The target is a bacterial DUF5615 domain-containing protein.

Target sequence: MRVLFDQGTPAPLRHALIGHSVETAFELGWGTLQNGALIAAAEAEGFEVFVTTDKNLKYQQNLAGRRLAVVVLSTTSWPRIRAVTAKVLEAVESAHPGSFIEVSVE

Starting binder: QMTSRELFSDMLESVRTYRRRNRRRKYRKLNREARRYLLQQFDLFFDDEDDDDDDDESRRRRRLRRMLFDAIEVPEDPDVIVDILAEFAQ

Modelled complex:
Amino acid sequence: MRVLFDQGTPAPLRHALIGHSVETAFELGWGTLQNGALIAAAEAEGFEVFVTTDKNLKYQQNLAGRRLAVVVLSTTSWPRIRAVTAKVLEAVESAHPGSFIEVSVE
Amino acid sequence: QMTSRELFSDMLESVRTYRRRNRRRKYRKLNREARRYLLQQFDLFFDDEDDDDDDDESRRRRRLRRMLFDAIEVPEDPDVIVDILAEFAQ
């Protein structure tokens, strides 16, 4: 699947998403886009999954009927996320259009 | 697990990708946006407890962070961010 990371998602996580194409908002020149604009750009470019650390996205954006799936990580900490990369991969692989999946990281 | 050098090498590749995809932007803007992103990613990788350590690796990380922070002082150098990262990715 084509996966987009927002600015707050640790970039090294991309190496755990074996078999998926990962790009970051920074690399695309989208580093200043706010959530609504970022999501719209992701859909327009054909991204399938959006990975974010912004837990408030669920309450800010209407995801119903969108083609984009969202995976939310409960922390921004790479050391903590690094310990559960299999859970992130499982969330990405289980995603379908309009999914909202929360990955709890202790 | 990725070493610090591997993390810095990933940072370098991300900046190179960003510059290739956004080459119509002015150097000052490219450098400012890359610097902001790198400092943000750096903070995701290392916490405050790591910064308080007094070993060679911690000193090297603090030096890189300081050089990235100060890079705004030379906005006309198109390669300033890449050159900084290349030093630490080796």
């Amino acid at each position: 699947m084509r996966v987009l990371f927002d600015q707050g998602t640790p970039a090294p996580l991309r190496h755990a998403l074996i078999g998926h194409s990962v790009e970051t908002a920074f690399e695309l020149g989208w580093g200043t886009l706010q959530n609504g604009a970022l999501i719209a750009a992701a859909e327009a470019e054909g991204f399938e999954v959006f990975v974010t650390t912004d837990k408030n996205l669920k309450y800010q954006q209407n995801l119903a009927g969108r083609r984009l799936a969202v995976v939310v990580l409960s922390t921004t900490s790479w050391p903590r996320i690094r310990a559960v990369t299999a859970k992130v991969l499982e969330a990405v692989e289980s995603a379908h259009p309009g999914s909202f999946i929360e990955v709890s990281v202790e | 697990q990725m070493t610090s050098r591997e993390l810095f090498s990933d940072m370098l590749e991300s900046v190179r990708t960003y510059r290739r995809r956004n080459r119509r932007r002015k150097y000052r803007k490219l450098n400012r946006e890359a610097r902001r992103y790198l400092l943000q990613q750096f903070d995701l990788f290392f916490d405050d407890e790591d910064d308080d350590d007094d070993d060679d690796e911690s000193r090297r990380r603090r030096r890189l962070r300081r050089m990235l922070f100060d890079a705004i002082e030379v906005p006309e150098d198109p390669d300033v961010i890449v050159d900084i990262l290349a030093e630490f990715a080796q």

Every structure and binding outcome here is a computed prediction, not a measurement.

## Ala34

In the binder's second helix, Ala34 rests against target Phe26. How would A34S affect binding, with the starting design as the reference?

Very negatively, the prediction says. Serine still meets Phe26, but a polar hydroxyl probably suits that aromatic ring less than a plain methyl does. Binder Gln1 and Arg25 also lose their hydrogen bonds to the target.

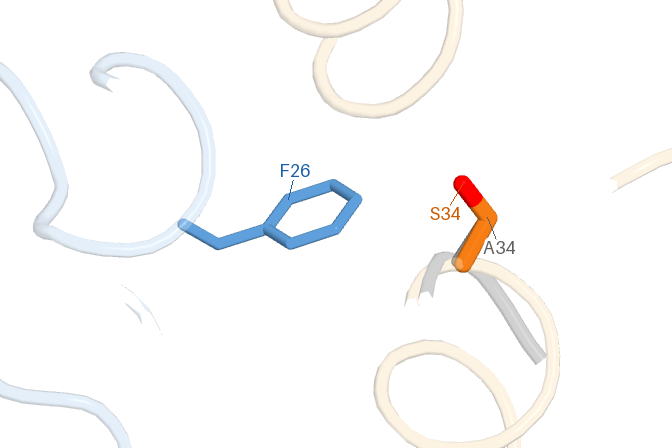
A34S beside target Phe26, with the old side chain gray, the new one orange and target residues blue. Only one of the repeated predictions is pictured each time, with dashes for its possible hydrogen bonds; a bond that most other predictions lack is treated as absent in the text.

## Glu33

Next door, binder Glu33 only grazes target Phe26 and Thr32. Does E33V make a stronger binder, a weaker one, or no difference?

A much weaker one is predicted. Valine grazes the same pair, so local contacts do not explain the drop. Its branched side chain may suit the helix less well.

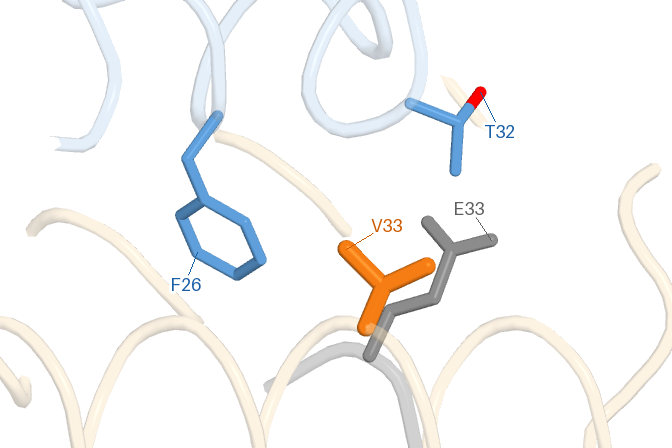
E33V near target Phe26 and Thr32.

## Tyr18, Arg21 and Ile81

In the binder's first helix, Tyr18 lies against target Phe26 and Gly29, while Arg21 forms a salt bridge with Glu23 and touches Leu28. Binder Ile81, in the fourth helix, has no lasting contact. Would Y18F/R21L/I81V bind better or worse?

Far worse, by prediction. Phe18 keeps only Phe26, Leu21 shifts to target Glu27, and Val81 stays off the interface. The lost salt bridge is a plausible cause, but this mutant cannot separate the substitutions.

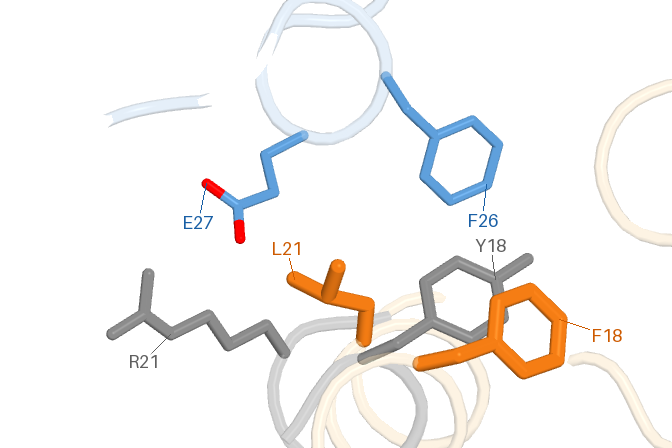
R21L and Y18F near target Phe26 and Glu27, with the old binder laid onto the new pose.

## Gln1, Glu33 and Leu44

The binder's terminal Gln1 hydrogen-bonds to target Arg82, and its Glu33 is peripheral. Its Leu44, in the second helix, meets target Gly8, Pro10 and Thr76 and makes a backbone hydrogen bond with Trp78. What is the impact of Q1M/E33A/L44F?

Strongly negative, as computed. Met1 touches Arg82 without the hydrogen bond, and Ala33 has no steady contact. Phe44 adds target Thr9, but binder Gln40 and Gln41 lose contacts with target Gln7, so the ring may crowd this loop.

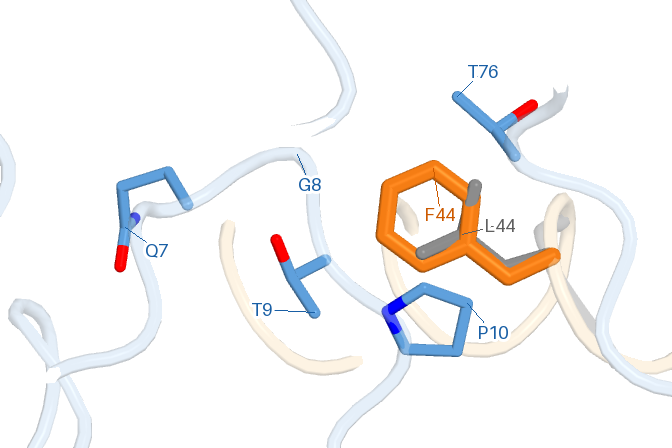
L44F among target Gln7, Gly8, Thr9, Pro10 and Thr76.

## Gln1, Asp10 and Ser14

Binder Gln1 bonds to target Arg82, while first-helix Asp10 and Ser14 hydrogen-bond to target His15 and Glu27, respectively. Where does Q1D/D10H/S14T belong: stronger, weaker or unchanged?

Much weaker, in the model. Asp1 lets go, His10 moves to target Ala11 and Pro12, and Thr14 leans on Phe26. The original hydrogen bonds and binder Arg21's salt bridge disappear, and new polar contacts from binder Glu6 apparently cannot compensate.

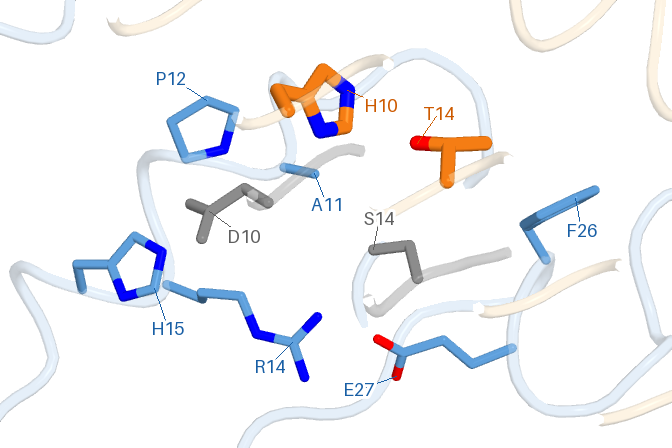
D10H and S14T near target Ala11, Pro12, His15, Phe26 and Glu27.

## Arg21

Binder Arg21 pairs with target Glu23 and lies along Leu28. Would binding be better or worse after R21H?

It is predicted to be far worse. Histidine keeps Leu28 but loses the salt bridge. Shorter and mostly uncharged, it is probably a poor partner for Glu23.

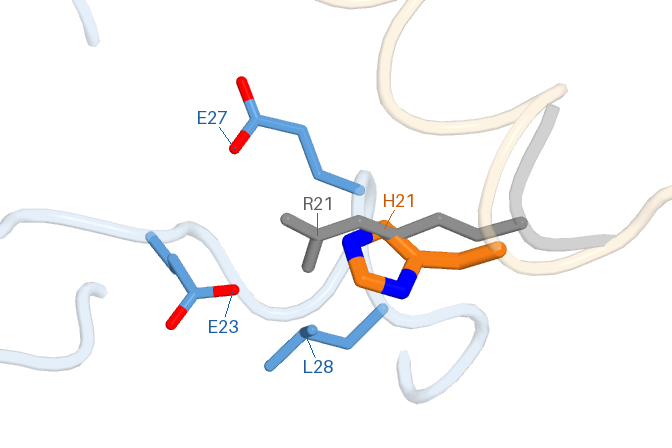
R21H near target Glu23, Glu27 and Leu28.

## Arg21 again

How would you describe the effect of R21L alone, replacing that same partner of target Glu23 and Leu28?

Sharply negative, according to the prediction. Leucine settles against target Phe26 and Glu27, but nonpolar contact seems no substitute for the charge pair. This substitution could by itself account for the drop with Y18F/R21L/I81V.

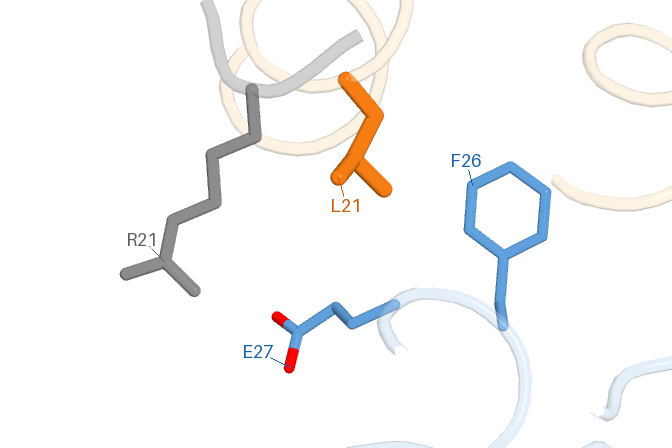
R21L near target Phe26 and Glu27, with the old binder laid onto the new pose.

## Tyr18

Binder Tyr18 covers target Phe26 and Gly29. Is Y18I stronger, weaker or about the same?

Weaker, as modelled. Isoleucine keeps both partners and adds target Glu27, while binder Arg25 loses its hydrogen bond to Gly29. A flat ring may fit here better than a branched chain, even one that touches more residues.

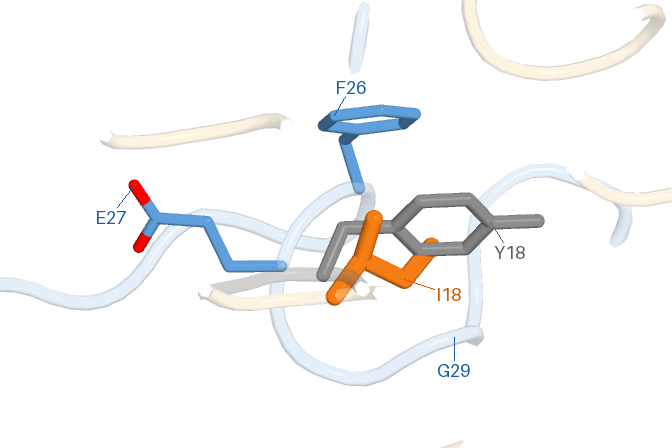
Y18I against target Phe26, Glu27 and Gly29.

## Tyr18, Leu44 and Asp47

Binder Tyr18 meets target Phe26 and Gly29, and Leu44 meets Gly8, Pro10, Thr76 and Trp78. Binder Asp47, in the loop after the second helix, has no steady partner. Would Y18F/L44M/D47A bind better or worse?

Better, by prediction, and this mutant becomes the reference. Phe18 and Met44 keep their predecessors' contacts. Ala47 now touches target Ser77, and binder Asp48 gains a salt bridge with target Arg80. Removing a charge may let this acidic loop settle closer, though no single substitution can be credited.

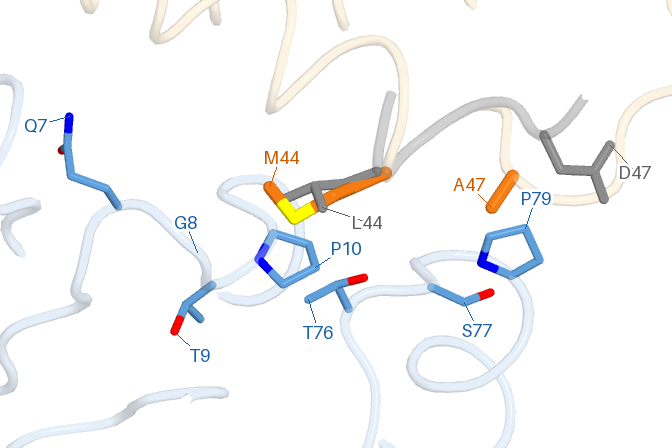
L44M and D47A near target Gly8, Pro10, Thr76, Ser77 and Pro79.

## Asp10, Arg21 and Gln40

In the new reference, Asp10 bonds to target His15, Arg21 pairs with Glu23, and second-helix Gln40 brushes Gln7 and Gly8. What does D10E/R21A/Q40W do to binding?

The computed effect is strongly negative. Glu10 has no lasting contact, and Ala21 only skims target Glu27. Trp40 lies against Gln7, which probably cannot repay the loss of both polar anchors.

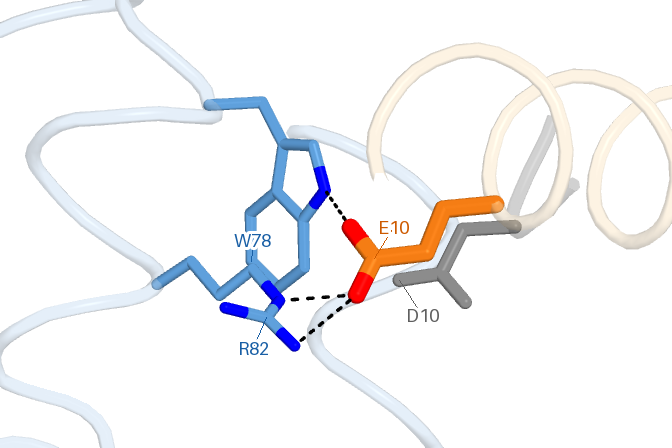
D10E with target Trp78 and Arg82, the old binder laid onto the new pose.

## Ser14, Glu33 and Tyr37

Binder Ser14 touches target Phe26 and hydrogen-bonds to Glu27. In the binder's second helix, Glu33 skirts target Phe26, Gly31 and Thr32, and Tyr37 lies against Gln7 and Phe26. Would you sort S14R/E33V/Y37L as stronger, weaker or unchanged?

Much weaker, the prediction says. The model cannot place this binder reliably, so there are no new contacts to read. All three positions border Phe26, and changing them together may disrupt the fit around it.

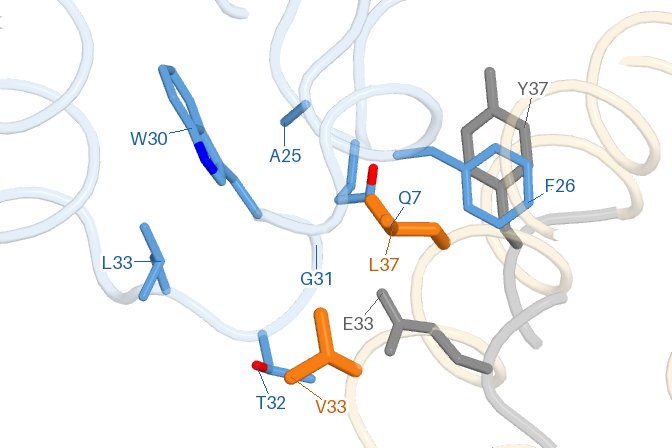
Y37L and E33V near target Gln7, Phe26, Gly31 and Thr32, with the mutant laid onto the reference's pose.

## Ser14

Binder Ser14 sits by target Phe26 and bonds to the acidic Glu27. Would S14R alone bind better or worse?

Far worse, as computed. The arginine does form a salt bridge with Glu27, but it also presses against the target's own Arg14. Repulsion and bulk probably outweigh the new pairing.

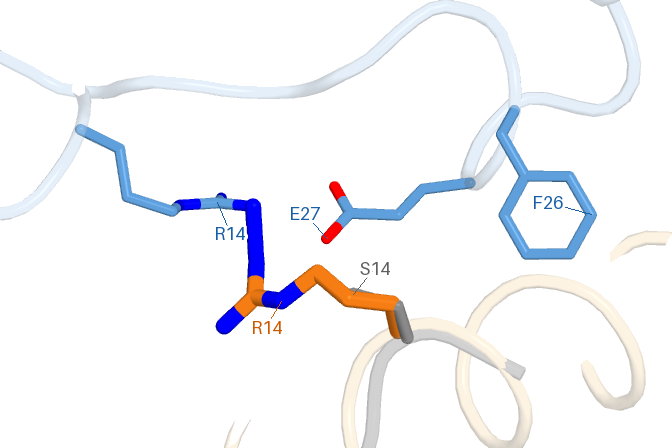
Binder substitution S14R beside target Arg14, Phe26 and Glu27.

## Arg25

In the loop after the binder's first helix, Arg25 now has only slight contact with target Gly29. What impact would R25M have?

A negligible one is predicted, and the reference stays. Methionine makes no steady contact. The arginine's hydrogen bond to Gly29 was already absent from the reference, so there was probably little to lose.

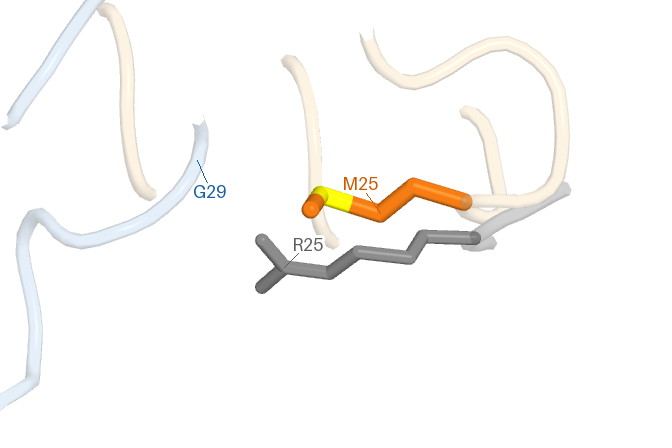
R25M near target Gly29.

## Phe18, Asn22 and Glu33

Binder Phe18 lies on target Phe26 and Gly29. The binder's loop residue Asn22 brushes target Glu27, Leu28 and Gly29, and its Glu33 grazes Phe26, Gly31 and Thr32. Is F18W/N22D/E33K stronger, weaker or no different?

Much weaker, in the model. Trp18 loses Gly29, Asp22 loses contact, and Lys33 stays marginal. The larger ring may fit poorly, or Glu27 may repel the new aspartate, but neither idea is tested alone.

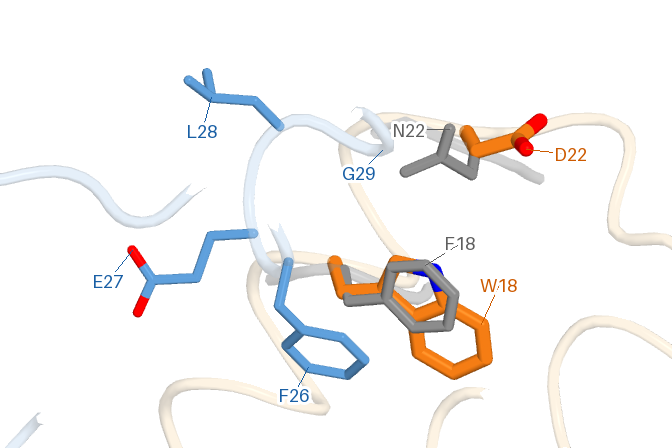
F18W and N22D near target Phe26, Glu27, Leu28 and Gly29.

## Asp10, Glu33 and Ala47

Binder Asp10 bonds to target His15, Glu33 is at the edge of Phe26, and Ala47 touches Ser77. Would D10Q/E33I/A47V bind better or worse?

Worse, the prediction suggests. Gln10 keeps the His15 hydrogen bond and adds one to the backbone of target Ala11. Ile33 meets Phe26 more fully, and Val47 reaches target Pro79 as well as Ser77. These added contacts do not explain the decline, though the mutant does give up two negative charges.

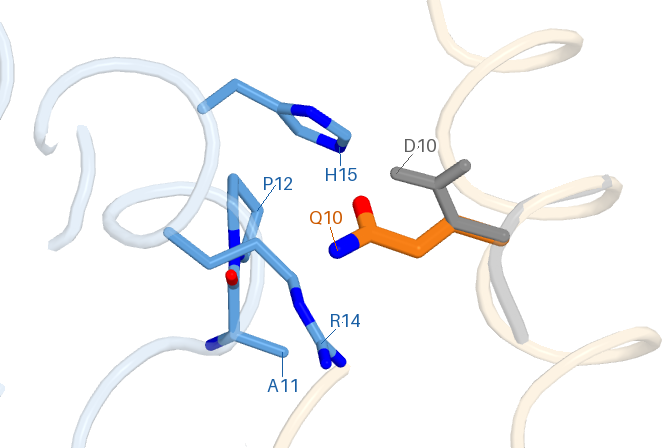
D10Q near target Ala11, Pro12, Arg14 and His15.

## Leu30, Met44 and Ala47

Leu30, in the binder's second helix, has no regular target contact. Binder Met44 meets target Gly8, Pro10, Thr76 and Trp78, and Ala47 touches Ser77. How would you describe the effect of L30E/M44L/A47D, which restores two starting residues?

Strongly negative, as modelled. Glu30 stays off the interface and Leu44 keeps the same partners, but Asp47 only brushes Ser77 and Pro79, and binder Asp48 loses its salt bridge to target Arg80. This fits a preference for an uncharged position 47, although the other substitutions may contribute.

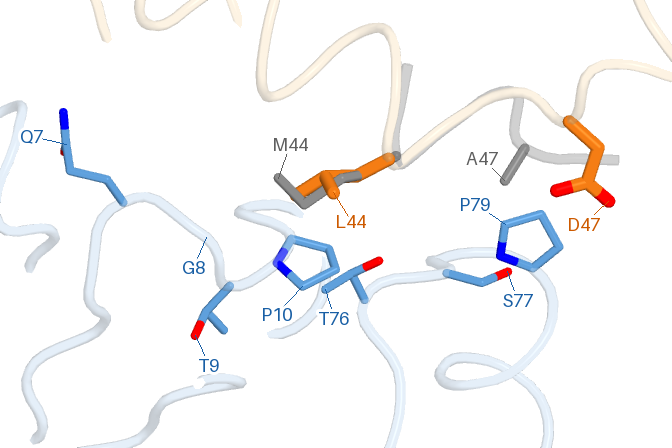
M44L and A47D near target Gly8, Pro10, Thr76, Ser77 and Pro79.

## Phe45

At the end of the binder's second helix, Phe45 rests against target Pro12 and Trp78. Does F45L make a stronger binder, a weaker one, or no difference?

A stronger one is predicted, and it becomes the reference. Leucine keeps both partners, while binder Leu7 takes over a Pro12 contact from Met2. The smaller side chain may fit this nonpolar patch more comfortably, though the contacts alone do not settle the reason.

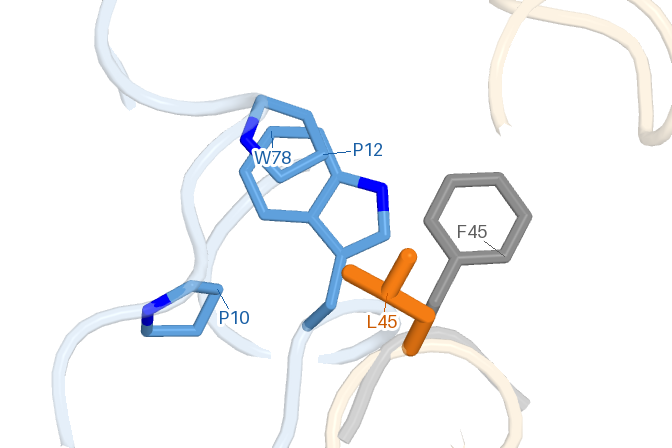
F45L near target Pro10, Pro12 and Trp78.

## What the predictions favor

The best design carries Y18F/L44M/F45L/D47A. Its interface is modelled with confidence, and it is predicted to bind better than the start.

Final binder: QMTSRELFSDMLESVRTFRRRNRRRKYRKLNREARRYLLQQFDMLFADEDDDDDDDESRRRRRLRRMLFDAIEVPEDPDVIVDILAEFAQ

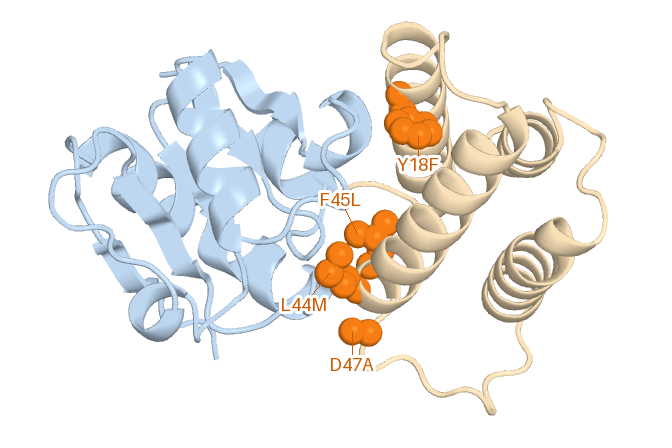
The final complex, with the target pale blue, the binder pale orange and side chains that differ from the start as orange spheres.

The predictions favor a binder that surrounds target Phe26 with Val15, Phe18, a small nonpolar Ala34 and Tyr37. They also favor keeping the first helix's polar anchors: Asp10 for target His15, a small Ser14 for Glu27, and the long, positive Arg21 for Glu23.

Further along, binder Gln41 hydrogen-bonds to the backbone of target Thr9 and Ala11. Nonpolar, non-aromatic side chains appear to suit binder positions 44 and 45, against target Pro10, Pro12 and Trp78. A small, neutral Ala47 by target Ser77 accompanies a salt bridge from binder Asp48 to target Arg80.

On the binder, the predictions argue against giving up the charge at 21, placing arginine at 14, a hydroxyl at 34 or isoleucine at 18. Every mutant that replaced Glu33 also fared worse, despite its slight contact, whereas position 25 tolerates methionine. Extra contacts alone are no guarantee of better predicted binding.